Q: The target is a barstar-domain protein from Gandjariella thermophila: MPSPPLLHARSVPYLVDEVNLAELRRYLDEARANVVEVDMAGATSVSDVIGAVRQALPFPEWCGLSWDSVEDAFEEIREAWRFPLVLILRGLPDLLRDRTHLGLETVIRFNSLEESFSLAGDQFVVVYAGTAWS

The starting binder is a nanobody: EVQLQASGGGFVQPGGSLRLSCAASGSTFSLGDVGWFRQAPGKEREFVSAILEMLGNQSYYADSVKGRFTISRDNSKNTVYLQMNSLRAEDTATYYCAPPDYLFNLHDDDYWGQGTQVTVSS

Structure prediction before any mutation:
């Protein structure tokens, strides 16, 4: 049974095969984590990726659909989101395969955001669900 | 934080092969995630390939090199390689290895260090 980041520091993303998502959801529910799922399938731009997250989590209205704007909005985002928070992202393997630049930017930027929350003392974890991990 | 150094460039005829190496400064540092980038004369820097330790050492390629280039990691030598086969004149460029987040700074000349020159010519 894997220990979520609540017990261990991790510098690498959590990767989950989609066949195991139901078990993960049950585990997170038992841990009382706030869980948000976002499907990035069909995203063609950074705006699409950030827009998909904004449909599930609150952002300040002034926050644009760019990573720079998300970084600028970080403190307001921290105050609006509820922790511990687990963000389950689906579709990254397809992005990396089909739109490699976007896929690389996406995983790098979420990893950086996750570290920013960790440094601020918030328990925020990103999990990438997919069918093609390793 | 990490200084990565590309080496192994040279002159090669079209259709030839060349292997580039990427190594870290310092004796004990592990490479982690590595990207390859290139800049042809008069052109913008572009992404070539990446190997992401954070994604289980999965490899990714720009469309222009897919099927001809192979990125790999040798942990015993703490080195990442770019094997370039079926080289074409348009592969002529200065090649750089860097952490993949350098993708965000393709246009900032001060951000990039020295690379290794690959020249494909008859």
């Amino acid at each position: 049974m894997p220990s979520p980041p609540l017990l261990h520091a991790r510098s690498v993303p959590y990767l989950v095969d989609e066949v195991n998502l139901a078990e993960l959801r049950r585990y997170l529910d038992e841990a009382r984590a706030n869980v948000v799922e976002v499907d990035m399938a069909g995203a063609t731009s950074v705006s699409d990726v950030i827009g998909a997250v904004r449909q599930a989590l609150p952002f300040p209205e002034w926050c644009g659909l760019s990573w720079d704007s998300v970084e600028d909005a970080f403190e307001e985002i921290r105050e609006a989101w509820r922790f511990p928070l687990v963000l389950i992202l689906r579709g990254l393997p397809d992005l990396l395969r089909d739109r490699t630049h976007l896929g690389l930017e996406t995983v790098i930027r979420f990893n950086s955001l996750e570290e920013s929350f960790s440094l601020a003392g918030d328990q925020f974890v990103v999990v990438y669900a997919g069918t093609a991990w390793s | 934080e990490v200084q990565l150094q590309a080496s192994g460039g040279g002159f090669v005829q079209p259709g030839g092969s060349l292997r580039l190496s990427c190594a870290a400064s310092g004796s004990t540092f592990s490479l982690g995630d590595v990207g390859w980038f290139r800049q042809a004369p008069g052109k913008e820097r572009e992404f070539v390939s990446a190997i992401l330790e954070m994604l289980g050492n999965q490899s990714y390629y720009a469309d222009s090199v897919k099927g001809r280039f192979t990125i790999s990691r040798d942990n015993s030598k703490n080195t990442v390689y770019l094997q370039m086969n079926s080289l074409r004149a348009e592969d002529t460029a200065t090649y750089y290895c860097a952490p993949p987040d350098y993708l965000f700074n393709l246009h900032d000349d001060d951000y990039w260090g020295q690379g290794t020159q690959v020249t494909v010519s008859s």

With each chain numbered sequentially, not by an antibody scheme, how does the binder sit?

A: It lies across a largely hydrophobic helical face. In CDR2, Leu52 rests on target Leu104, Met54 and Leu55 flank target Val107, and Gln58 hydrogen-bonds to target Ala132's backbone. Framework Phe47 and Tyr60 cover target Thr100, while CDR3's Leu103 and Phe104 span target His101 to Arg109. All structures and outcomes here are computed, so experiments might disagree.

Q: Each trial alters the working design, the best so far. What's P100I likely to do to binding?

A: Likely enhance it. CDR3's Pro100 only grazes target Ile108, whereas isoleucine settles against it, plausibly burying more hydrophobic surface. The change is carried forward.

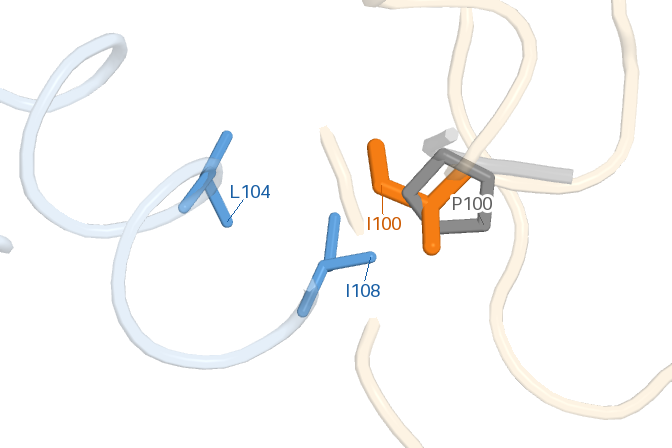
P100I near target Leu104 and Ile108, with the old side chain gray, the new one orange and target residues blue. These views use one predicted model apiece and draw its polar contacts as dashes; the description keeps to bonds found in a majority of the models.

Q: Tell me whether L52F with L106I affects binding.

A: It seems to: predicted binding weakens sharply, with no reliable placement. Binder Leu52 sits against target Leu104, where an aromatic ring may not fit. CDR3's Leu106 has no lasting contact, but could share the blame. Both changes are dropped.

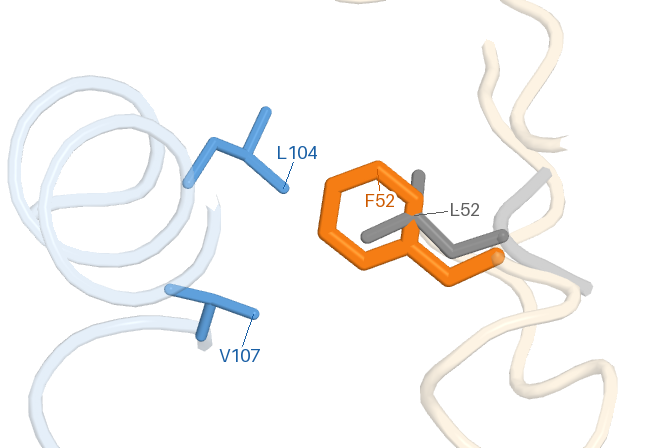
L52F near target Leu104 and Val107.

Q: Rate A50L with L55M as positive, negative or null for affinity.

A: Strongly negative, most likely, and the pose becomes uncertain. Binder Leu55 nestles among target Leu15, Val107 and Trp133, which flexible methionine may fill less well. Ala50 in CDR2 makes no stable contact, though enlarging it could crowd its neighbors. Neither is kept.

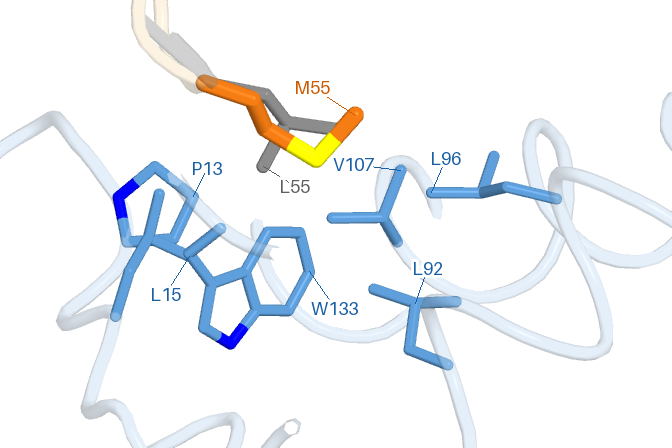
L55M, overlaid on the earlier pose, near target Leu15, Val107 and Trp133.

Q: Label the A50R and F104I variant as gain, loss or neutral.

A: A large predicted loss, again without a dependable pose. Isoleucine replaces the binder ring lying against target Glu105 and Ile108, while arginine brings bulk and charge to the noncontacting position 50. Either could be responsible, and both are discarded.

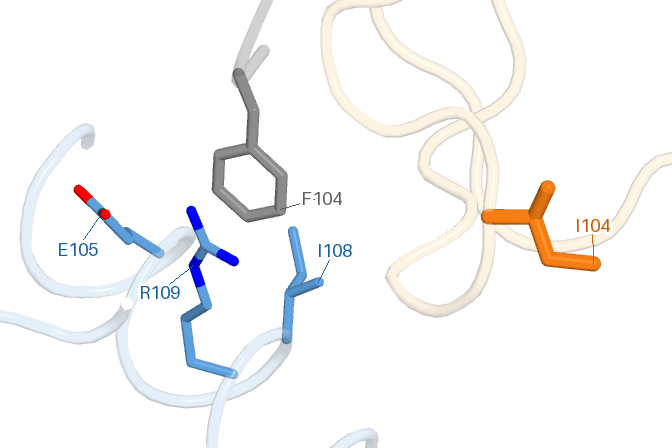
F104I, overlaid on the earlier pose, near target Glu105, Ile108 and Arg109.

Q: Is D101E with L103Y expected to keep, gain or lose binding?

A: Likely to gain. In CDR3, the longer Glu101 just reaches target Ile108, where aspartate had no lasting contact, and Tyr103 leans on target His101 as leucine did. Binder Phe104 also gains a backbone hydrogen bond to target Arg109, perhaps because the loop seats better. The credit can't be divided, and both enter the working design.

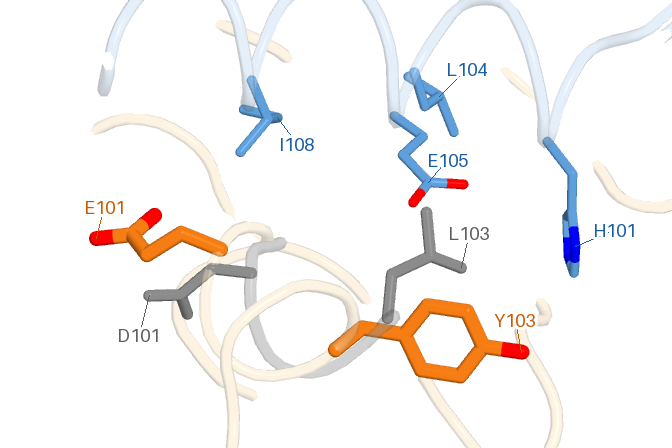
L103Y and D101E near target His101, Leu104, Glu105 and Ile108.

Q: For M54V, which way does binding move?

A: Downward, in the prediction. Binder Met54 now rests against target Pro13 and Ile108, whereas valine only brushes target Leu15, Val107 and Asn111. The shorter side chain probably lacks the reach, so methionine stays.

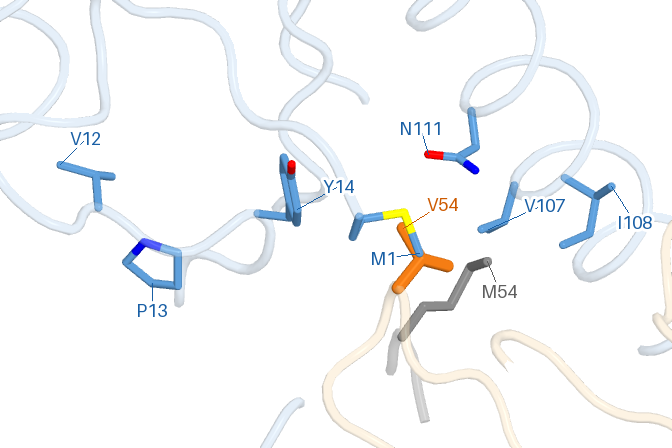
M54V near target Pro13, Val107, Ile108 and Asn111.

Q: What are F29Y and Q58N likely to do to binding?

A: Likely nothing. Position 29 in CDR1 stays off the target. Binder Gln58 now only skims target Ala132 and Trp133, and asparagine still skims Trp133, so little seems to be at stake. Binder Leu55 adds a contact with target Leu96 without evident benefit. The working design stands.

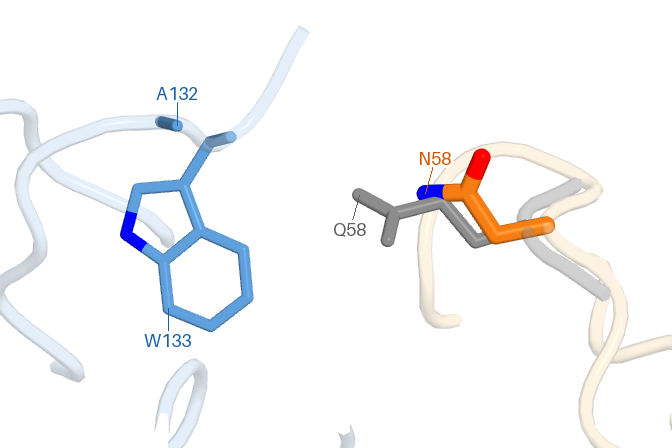
Q58N near target Ala132 and Trp133.

Q: Tell me whether I100V with F104R affects binding.

A: It seems to: modelled binding weakens greatly. Binder Val100 still meets target Ile108. Binder Arg104 forms a salt bridge with target Glu71 and a hydrogen bond with Ser112, but gives up phenylalanine's packing on target Leu104 and Glu105 and brings positive charge close to target Arg109. Repulsion and lost packing may outweigh the new bonds, though valine could contribute. Both are dropped.

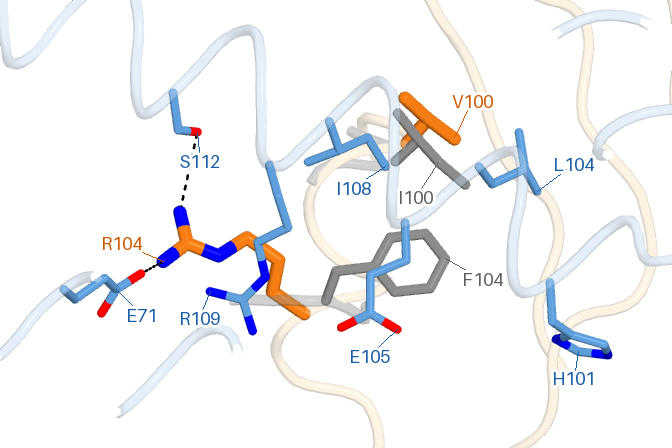
F104R and I100V near target Glu71, Ile108, Arg109 and Ser112.

Q: Rate L52I with N105Q for affinity.

A: Negative, most likely. Binder Ile52 still touches target Leu104. In CDR3, Asn105 hydrogen-bonds to target Arg109, while glutamine lies against that arginine and bonds to target Ser112 instead. The exchanged bond or isoleucine's different branching may cost something. Neither is kept.

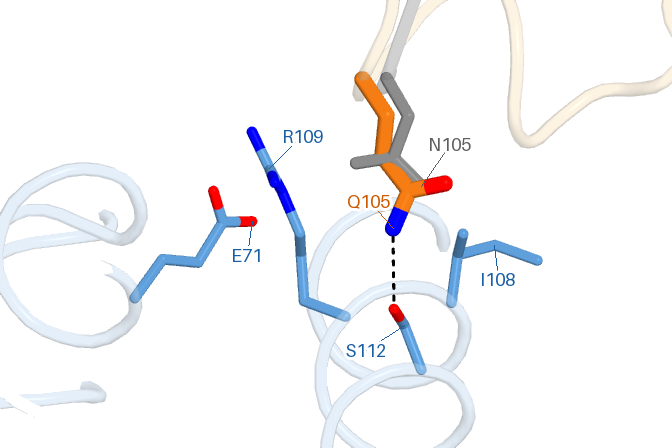
N105Q near target Arg109 and Ser112.

Q: Label Y103Q with F104S as gain, loss or neutral.

A: A predicted loss. Both new residues hydrogen-bond to target Glu105, and Gln103 also bonds to target His101's backbone and contacts target Leu104 and Ile108. But serine loses the broad packing of binder Phe104, and binder Met54 and Tyr60 each lose a contact. Polar bonds, which compete with water, probably can't repay that. Both changes are discarded.

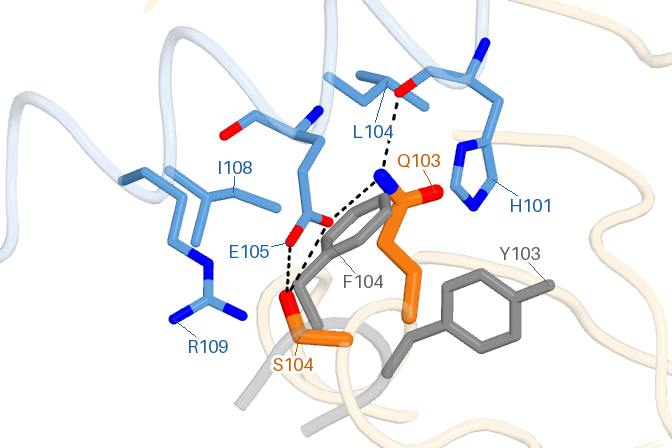
F104S and Y103Q near target His101, Glu105 and Ile108.

Q: Is L52F with I100V expected to keep, gain or lose binding?

A: Likely to lose heavily, with no trustworthy pose. These positions normally meet target Leu104 and Ile108, respectively. Val100 kept its contact in an earlier variant, whereas both Phe52 variants lack a clear placement, which suggests the ring is too bulky. The working design is unchanged.

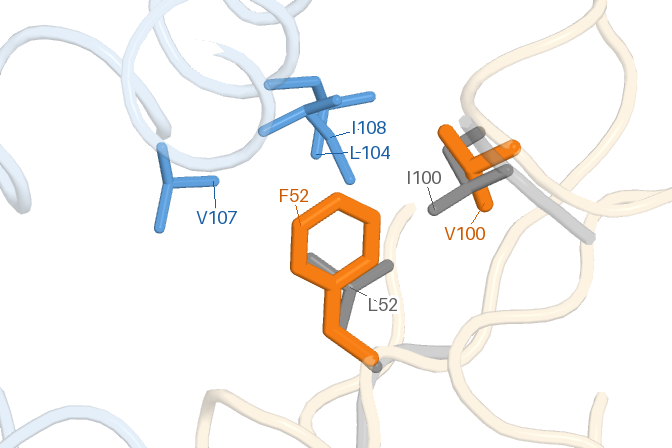
L52F and I100V near target Leu104, Val107 and Ile108.

Q: For L55Q, indicate the direction of any change in binding.

A: Steeply downward, as modelled, and no convincing pose remains. This lone change puts a polar amide where binder Leu55 fits among target Leu15, Val107 and Trp133. That hydrophobic patch probably offers little to compensate for stripping water from an amide. Leucine stays.

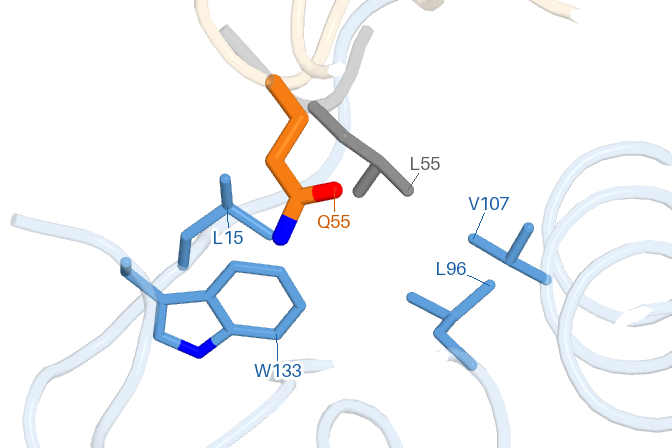
L55Q, overlaid on the earlier pose, near target Leu15, Val107 and Trp133.

Q: What are F104H and N105G likely to do to binding?

A: Likely diminish it. Binder His104 meets target Ile108 and hydrogen-bonds to Arg109, but lacks phenylalanine's contacts with target Leu104 and Glu105. Glycine gives up Asn105's bond to target Arg109 and may loosen the loop. CDR2 loses some packing too. Neither change is kept.

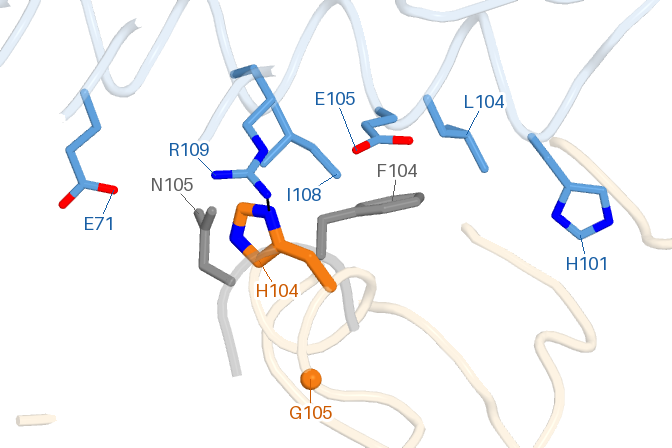
F104H and N105G near target Glu105, Ile108 and Arg109.

Q: Tell me whether Y103L with F104L affects binding.

A: It seems to: predicted binding improves. The restored binder Leu103 spans target His101, Leu104 and Ile108, where tyrosine rested only on His101. Binder Leu104 lies against target Glu105, Ile108 and Arg109. The backbone bond to Arg109 goes, as do contacts of binder Met54 with target Ile108 and binder Leu55 with target Val107. Two leucines may simply fit this helix better than two rings, and they advance as a pair.

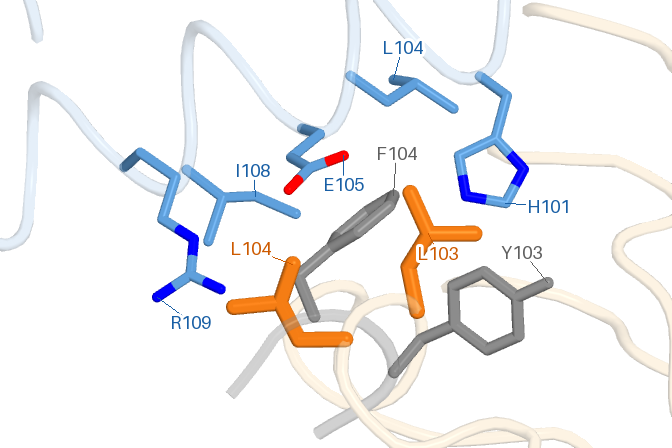
F104L and Y103L near target His101, Leu104, Glu105, Ile108 and Arg109.

Q: Rate F29Y with Y102S for affinity.

A: Strongly negative, most likely. Neither position holds a contact before or after, yet binder Leu103 loses all its packing, while binder Leu104 picks up target His101. F29Y appeared earlier in a neutral variant, so the likelier cause is that Tyr102 supports CDR3's shape. Both are dropped.

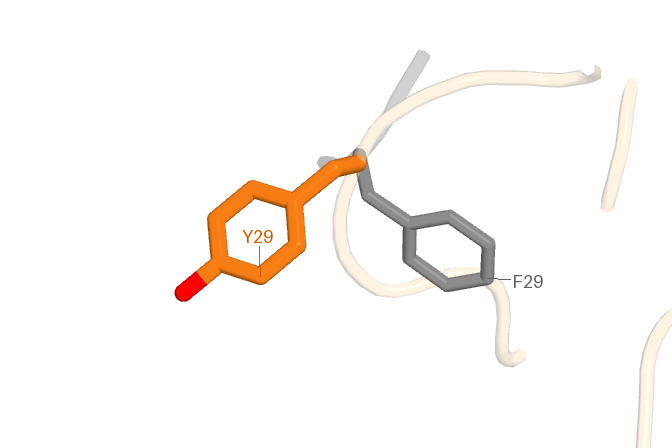
F29Y, with no target residue close enough to be drawn.

Q: Label I100L with L103N as gain, loss or neutral.

A: A large predicted loss. Binder Leu100 keeps contact with target Ile108, but Asn103 no longer engages target His101, Leu104 or Ile108. A short polar side chain probably suits that surface poorly, although its effect isn't isolated. New contacts from binder Phe47 and Met54 don't rescue the variant, which is discarded.

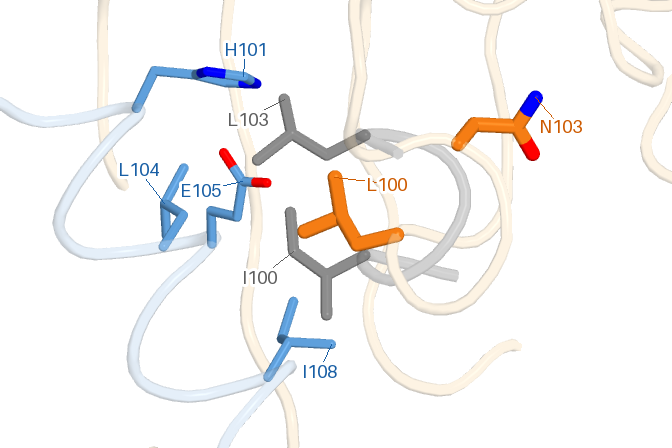
L103N and I100L near target His101, Leu104 and Ile108.

Q: Is F29Y with S30R expected to keep, gain or lose binding?

A: Likely to keep it. Both CDR1 positions stay clear of the target, which may explain the tolerance. Binder Leu55 regains target Val107 without a clear advantage, so the working design stands.

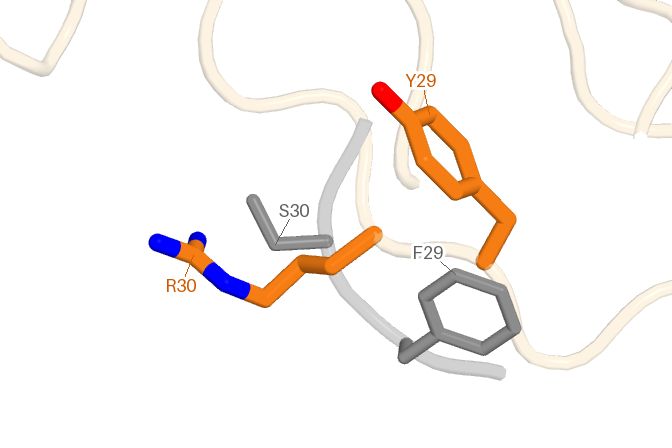
F29Y and S30R, with the old binder overlaid on the new pose and no target residue close enough to be drawn.

Q: Which design comes out best?

A: The one carrying P100I, D101E and F104L, with position 103 back to leucine. It is predicted to bind far better than the start, with a confidently modelled interface.

Its sequence is: EVQLQASGGGFVQPGGSLRLSCAASGSTFSLGDVGWFRQAPGKEREFVSAILEMLGNQSYYADSVKGRFTISRDNSKNTVYLQMNSLRAEDTATYYCAPIEYLLNLHDDDYWGQGTQVTVSS

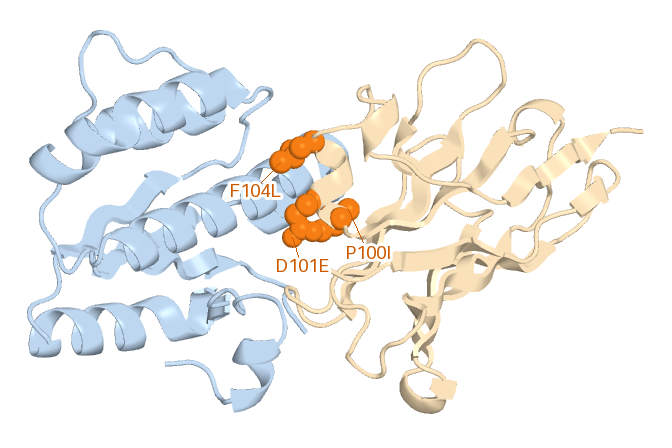
The whole final complex, with the target pale blue, the binder pale orange and side chains that differ from the start as orange spheres.

Q: What does this target want from a binder?

A: The predictions favor well-fitted hydrophobic side chains along the helix bearing target Leu104, Val107 and Ile108. In CDR3, that means Ile100 against target Ile108, with leucines at 103 and 104 covering target His101 to Arg109. Glu101 also reaches target Ile108, though its own contribution is unresolved. Tyr102 seems worth keeping for loop support, and more tentatively Asn105.

In CDR2, they favor Leu52 against target Leu104, the long Met54 reaching target Pro13, and Leu55 against target Leu15 and Trp133. Framework Phe47 and Tyr60 cover target Thr100, but are never varied. Positions 29, 30 and 58 look tolerant of the changes tried.

The predictions argue against a polar residue at binder position 55 or a short one at 54. Less certainly, since the changes come in pairs, they disfavor bulk at 50, a ring at 52, polar residues at 103 and 104, and positive charge beside target Arg109. Extra hydrogen bonds don't appear to make up for lost hydrophobic packing here.